Mutating a nanobody against a bacterial 4Fe-4S ferredoxin-type protein

A loop glutamate, surrounded by side chains from all three CDRs of a nanobody, marks this site on a bacterial 4Fe-4S ferredoxin-type domain-containing protein. All structures here are modelled, and every verdict on binding is a prediction drawn from them, not a measurement.

The target sequence: MAGHVTFLEERCKGCELCLSVCPRHIIVMRAETNAKGYHPATVERMDECTGCASCARMCPDSVITVERG

The starting nanobody: QVQLVESGGGVVQPGRSLRLSCAASGSLSNLVLEGWYRQAPGKQRELVASIHIKYDYLNYADSVKGRFTISRDNSKNTMYLQMNSLKPEDTAVYYCYALKRDDYYGGYYYYTPYWGQGTQVTVSS

Modelled complex:
Amino acid sequence: MAGHVTFLEERCKGCELCLSVCPRHIIVMRAETNAKGYHPATVERMDECTGCASCARMCPDSVITVERG
Amino acid sequence: QVQLVESGGGVVQPGRSLRLSCAASGSLSNLVLEGWYRQAPGKQRELVASIHIKYDYLNYADSVKGRFTISRDNSKNTMYLQMNSLKPEDTAVYYCYALKRDDYYGGYYYYTPYWGQGTQVTVSS
């Protein structure tokens, strides 16, 4: 089942906790900082997302939305 | 690169305790996260506990909250999992893992997981 994940990058504080729970290890951090000076999380290879939502449940700033198609 | 060696597994009765250790060696710069996964026969590997090294932020699976404690001794590069009030459902191979931040590429920082060989924990009467 394919998934899709969206990050509110301007709210991300770059804590990296979502990395610990992604089963496909597809979460990366941008080298460029957001307006608050943090390196925000995103996904480079969205086609590998399973839609498990573990990242969204982990995020302490609630910046991750997950959908299943 | 990064070598992880678990120890402390064994067979214990329900209600007893075990302490797992994970010694890290090799190139340890840029470690971001360390933690424990477990895999029971016929099940997927699941996160048990993790610690974010920079922020000392701890995370536990719901099934182990209040019973398991993760900790790290930075001077020894060793991570521990104290497992109290063990139940038969805790029976699994326990793996330590570490996540290392790589050099950036193409505008992103990528992360590489490293795994230990696993240590068996069996909880049975």

Numbering runs sequentially along each chain, with no antibody scheme. The glutamate is target E16. Around it, the target offers helical residues (L17, L19, S20, V21, M58), strand residues (V28, M29, R30, T42) and loop residues (C15, H25, A31, E44). Each step mutates the best nanobody so far, the incumbent, and is compared with it. Mutated residues always belong to the binder.

1. P113 in CDR3 rests against target H25, so what does P113K do? Predicted binding is greatly reduced, and the starting design stays. The variant has no reliable pose from which to read contacts. A long, charged lysine may be a poor substitute for a compact ring that also restrains the backbone.

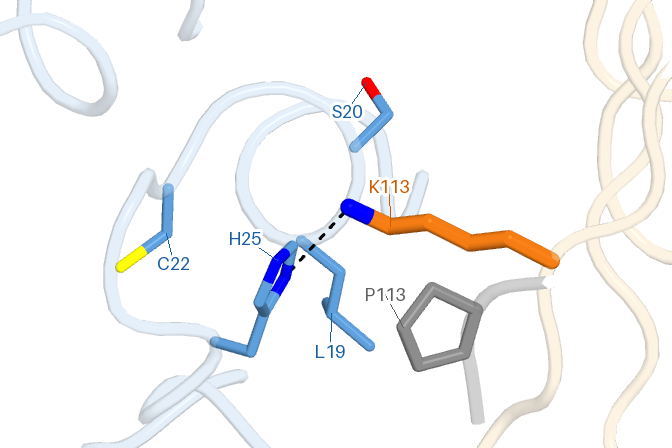
P113K near target L19, S20, C22 and H25, with the old side chain gray, the new one orange and target residues blue. Each close-up shows one of several predicted models, with close polar atoms joined by dashes; the discussion ignores those that don't recur across predictions.

2. How does Y57H+P113E fare, given that Y57 in CDR2 lies against target L17 and P113 against target H25? It scores below the incumbent and is dropped. The model cannot place it with confidence. Both mutations put more polar groups at packing contacts, and either could be responsible.

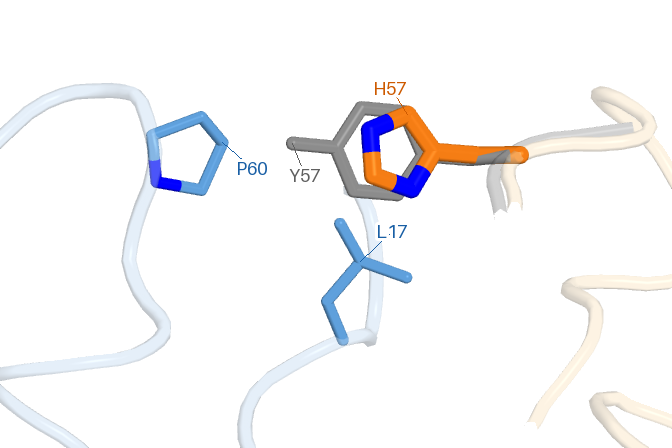
Y57H near target L17 and P60, with the variant laid onto the earlier design's pose.

3. In CDR3, Y97 grazes target S20 and L99 meets target L19. What follows from Y97E+L99I? The pair is predicted to be beneficial and is carried forward. E97 brushes target H25, while I99 keeps the L19 contact. Isoleucine's branching may fit that leucine better, or the acid may suit the nearby histidine, but this step cannot separate the two.

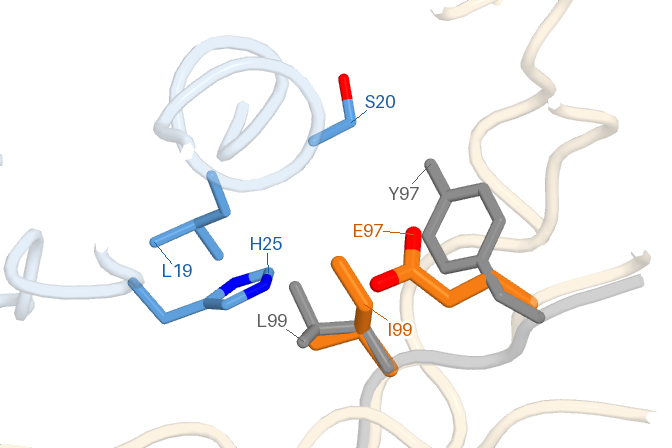
Y97E+L99I beside target L19, S20 and H25.

4. What about Y55S+N59T in CDR2, where Y55 now has no lasting target contact and N59 leans on target M58? The modelled interaction gets stronger, and both mutations join the incumbent. S55 has no steady partner either, and T59 still meets M58. Threonine's methyl group plausibly suits methionine better than an amide does, although Y55S may contribute.

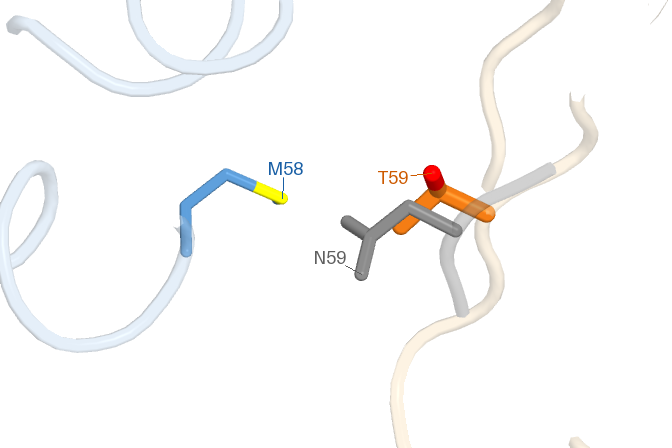
N59T beside target M58.

5. E97 lightly touches target H25, and I99 sits against target L19. What happens when E97D+I99V shortens both? The variant comes out far behind in the prediction. D97 and V99 only skim H25, and position 99 loses its packing with L19, though binder H52 gains packing against target E16. The lost hydrophobic contact is a likely cause, with the shorter acid possibly adding to it.

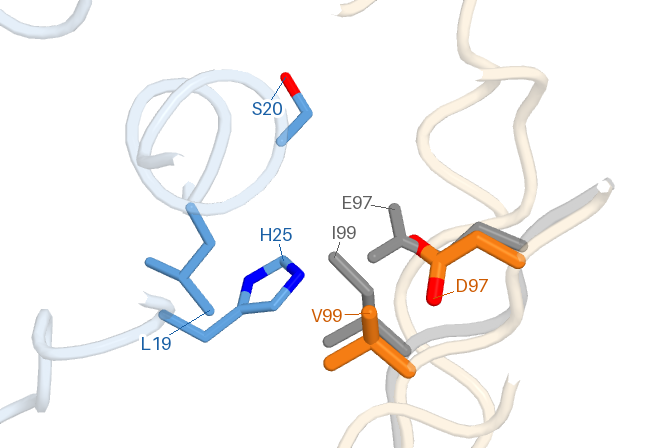
E97D+I99V with target L19, S20 and H25.

6. D56 in CDR2 makes no persistent contact with the target, so does D56G matter? Predicted binding is essentially unchanged, and the incumbent keeps D56. Glycine finds no partner either, which suggests that this side chain and its charge add little to the interface.

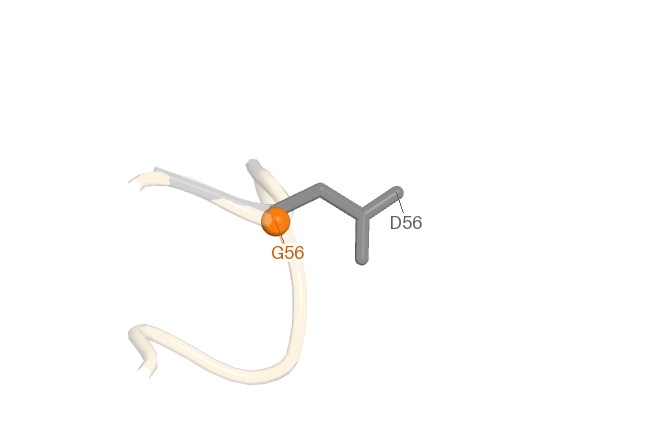
D56G, with no target residue close enough to draw.

7. With Y57 against target L17 and I99 against target L19, what is the effect of Y57L+I99S? It is predicted to be strongly deleterious. L57 still reaches L17, whereas S99 has no stable contact. This points toward position 99, where a small polar serine probably cannot cover L19, but a cost from Y57L is not excluded.

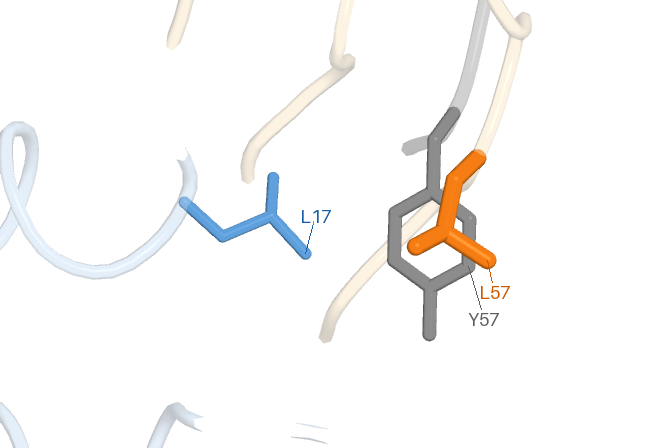
Y57L beside target L17.

8. Y111 in CDR3 hydrogen-bonds to target E16 and nestles among target E16, L19 and M29. How does Y111R compare? It scores far below the incumbent, and no dependable pose emerges. Arginine could in principle pair with the glutamate, but the site seems to favor tyrosine's combination of a broad ring for nonpolar neighbors and a hydroxyl for the acid.

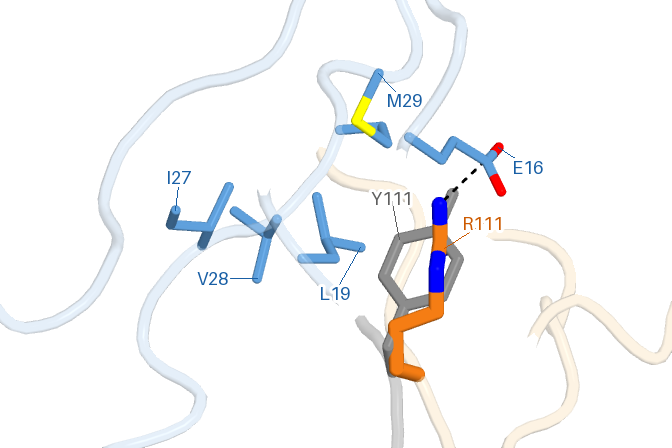
Y111R among target E16, L19, I27, V28 and M29.

9. What does Y57A+Y111I do, replacing the ring on target L17 and the ring among target E16, L19 and M29? The modelled interaction gets much weaker, and the binder's placement is uncertain. Isoleucine cannot supply the side-chain hydrogen bond to E16, and alanine offers L17 little surface, so both may contribute.

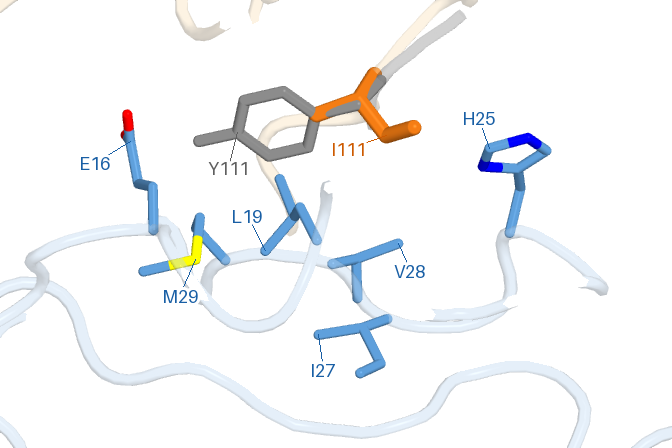
Y111I among target E16, L19, H25, I27, V28 and M29.

10. I99 contacts target L19, and P113 contacts target H25. Where does I99L+P113H land? Far behind in the prediction, without a trustworthy pose. The starting design holds its pose with L99, so suspicion falls on losing the proline, as in step 1, though leucine may carry its own cost.

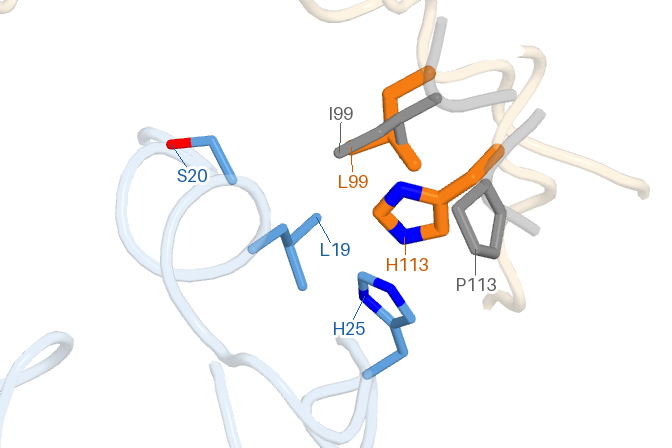
I99L+P113H near target L19, S20 and H25.

11. V32 in CDR1 touches target E16, while Y108 in CDR3 spreads over target V28, R30, T42 and E44. What comes of V32P+Y108N? Predicted binding is sharply reduced, and the new contacts cannot be read reliably. Asparagine is probably too small to cover that strand surface, and proline may distort CDR1, but neither is tested alone.

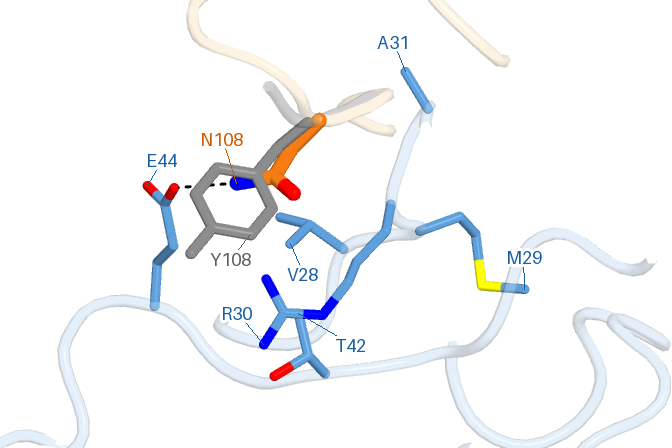
Y108N with target V28, R30, T42, E44 and their neighbors.

12. Y57 lies on target L17, and Y110 in CDR3 lies on target V28 and E44, hydrogen-bonding to the latter. How does Y57F+Y110R turn out? It scores below the incumbent. Both new residues keep the packing, R110 forms a salt bridge with E44, and binder Y108 gains a hydrogen bond to target R30. These favorable-looking contacts do not explain the decline.

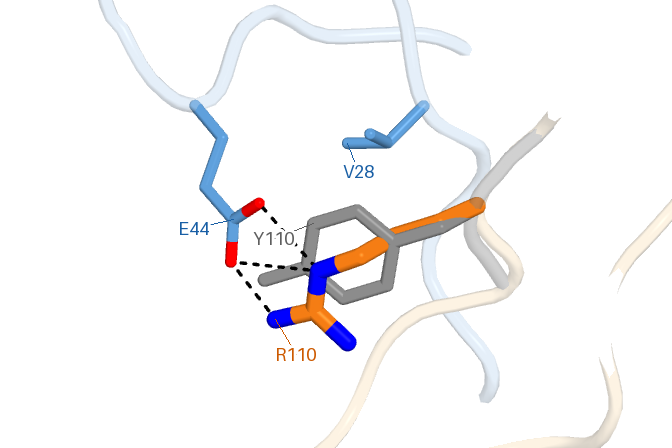
Y110R beside target V28 and E44.

13. What happens with Y104K, at a CDR3 position that rests on target A31? Predicted binding is improved, and K104 enters the incumbent. Lysine keeps the A31 contact, presumably through its hydrocarbon stem, so a ring seems unnecessary against so small a partner. The contacts reveal no clear source of the gain.

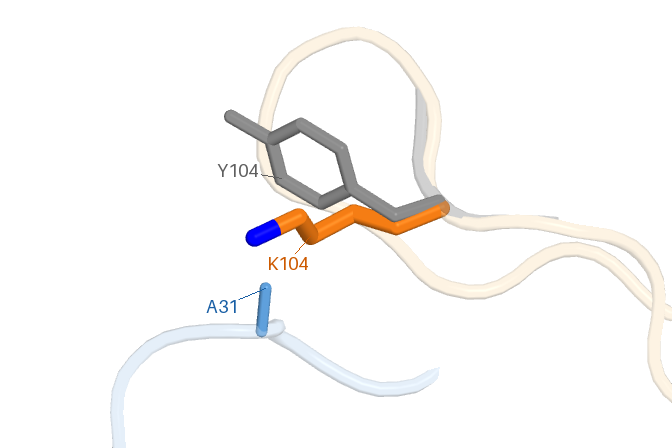
Y104K beside target A31.

14. Y109 in CDR3 pairs its backbone with target M29 and touches target M29 and A31, while Y111 engages target E16, L19, V28 and M29. What is the result of Y109W+Y111R? The pair is predicted to be highly deleterious and yields no convincing pose. Y111R alone behaves this way in step 8, so it could account for the result.

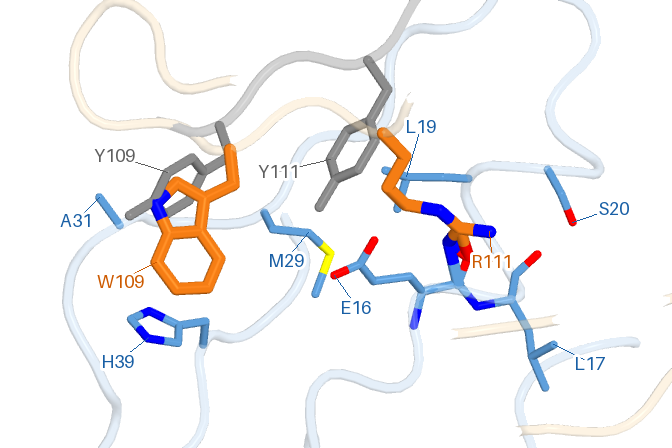
Y109W+Y111R with target E16, L19, M29, A31 and nearby residues.

15. T59 sits against target M58, so how does T59S perform? The modelled interaction gets weaker, and threonine stays. Serine makes only a glancing contact with M58. Because the mutation keeps the hydroxyl and removes just a methyl group, that methyl probably provides useful packing.

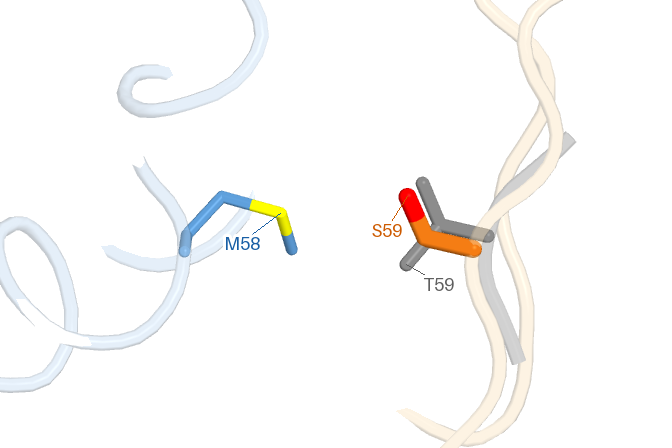
T59S beside target M58.

16. What of T59I+Y109W, which enlarges the residue on target M58 and the one on target M29 and A31? It comes out behind in the prediction. I59 reaches target L17 as well as M58, and W109 preserves both the packing and the backbone hydrogen bond. The contacts leave the loss unexplained, though either larger side chain might fit less comfortably.

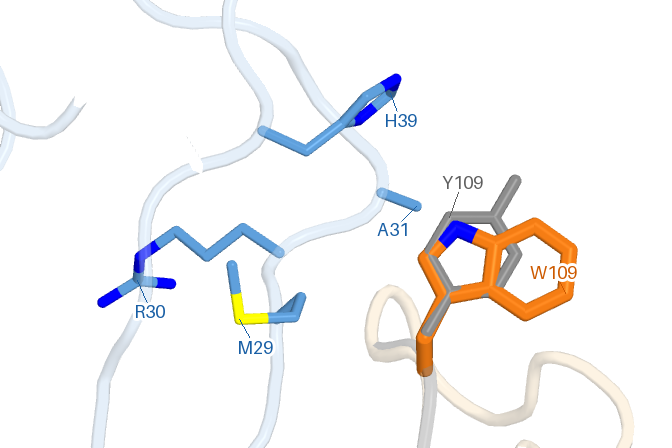
Y109W near target M29, R30, A31 and H39.

17. V32 presses against target E16. What does V32N bring? It scores far below the incumbent, with no well-defined pose. Although asparagine could donate a hydrogen bond to glutamate, this position appears to favor compact nonpolar packing, or to rely on valine to shape CDR1.

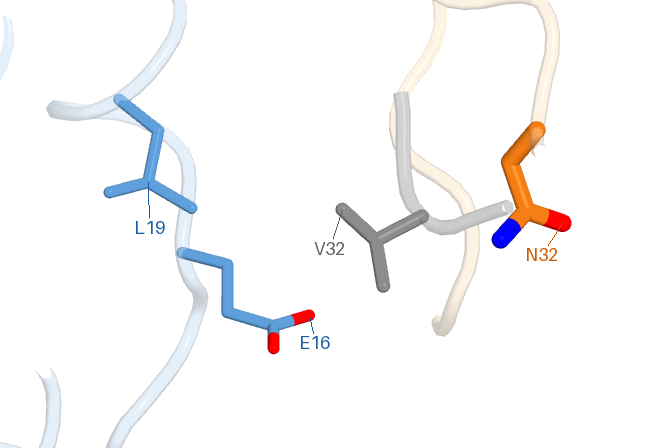
V32N near target E16 and L19, with the variant laid onto the earlier design's pose.

18. I99 meets target L19, and K104 meets target A31. What happens when I99L+K104Y restores their starting residues? Predicted binding is greatly reduced, and the incumbent stands. Both contacts persist and binder E97 gains a hydrogen bond to target H25, so the contacts offer no explanation. The drop seems larger than the gain in step 13, hinting that isoleucine is preferred at 99.

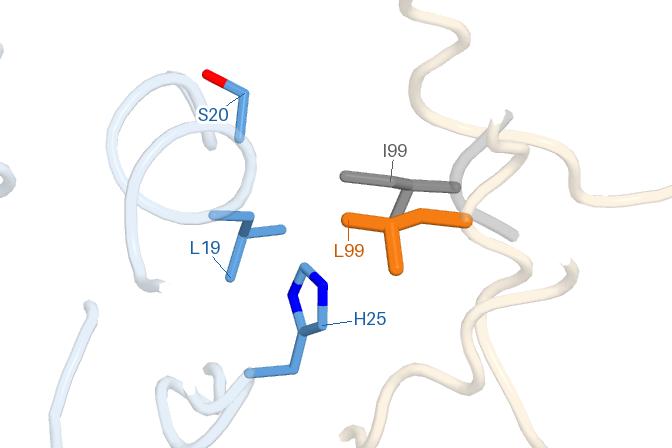
I99L near target L19, S20 and H25.

The best design overall is the incumbent from step 13, carrying Y55S+N59T+Y97E+L99I+Y104K. It comes out far ahead of the start in the prediction, and its modelled interface is moderately confident.

Its sequence: QVQLVESGGGVVQPGRSLRLSCAASGSLSNLVLEGWYRQAPGKQRELVASIHIKSDYLTYADSVKGRFTISRDNSKNTMYLQMNSLKPEDTAVYYCEAIKRDDKYGGYYYYTPYWGQGTQVTVSS

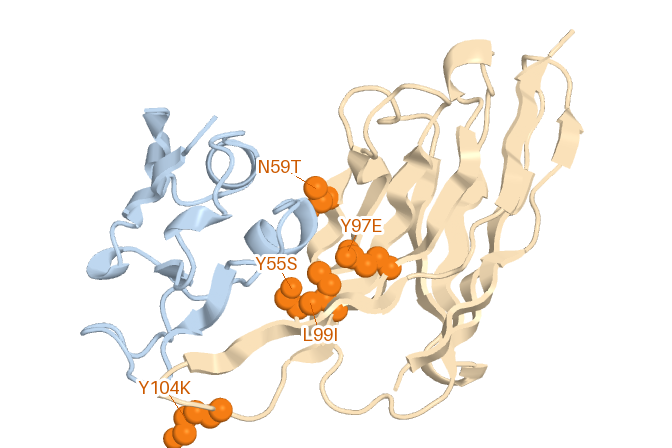
The final complex, with the target pale blue, the binder pale orange and side chains that differ from the start as orange spheres.

The predictions favor a binder that surrounds target E16 with a tyrosine at 111 and a compact nonpolar valine at 32. They also favor closely sized packing partners: isoleucine at 99 for target L19, threonine at 59 for target M58 and proline at 113 for target H25. Lysine is preferred to tyrosine at 104, beside target A31. The separate contributions of binder S55 and E97 remain unknown.

In the model, binder G107 and Y109 pair their backbones with target A31 and M29, binder Y108 and Y110 cover target V28 and E44, and binder Y57 covers target L17. These tyrosines change only alongside other mutations, so the case for each is weaker. Binder L33, Y37 and L47 engage target L19 to V21, and binder H52 hydrogen-bonds to target C15 and E16, but none of them is varied.

The predictions argue against shrinking 59 or 99, putting a polar residue at 32, and replacing Y111 or P113. They also caution against trading a well-packed tyrosine for arginine simply because a target glutamate is near, since an added salt bridge or hydrogen bond does not ensure better predicted binding.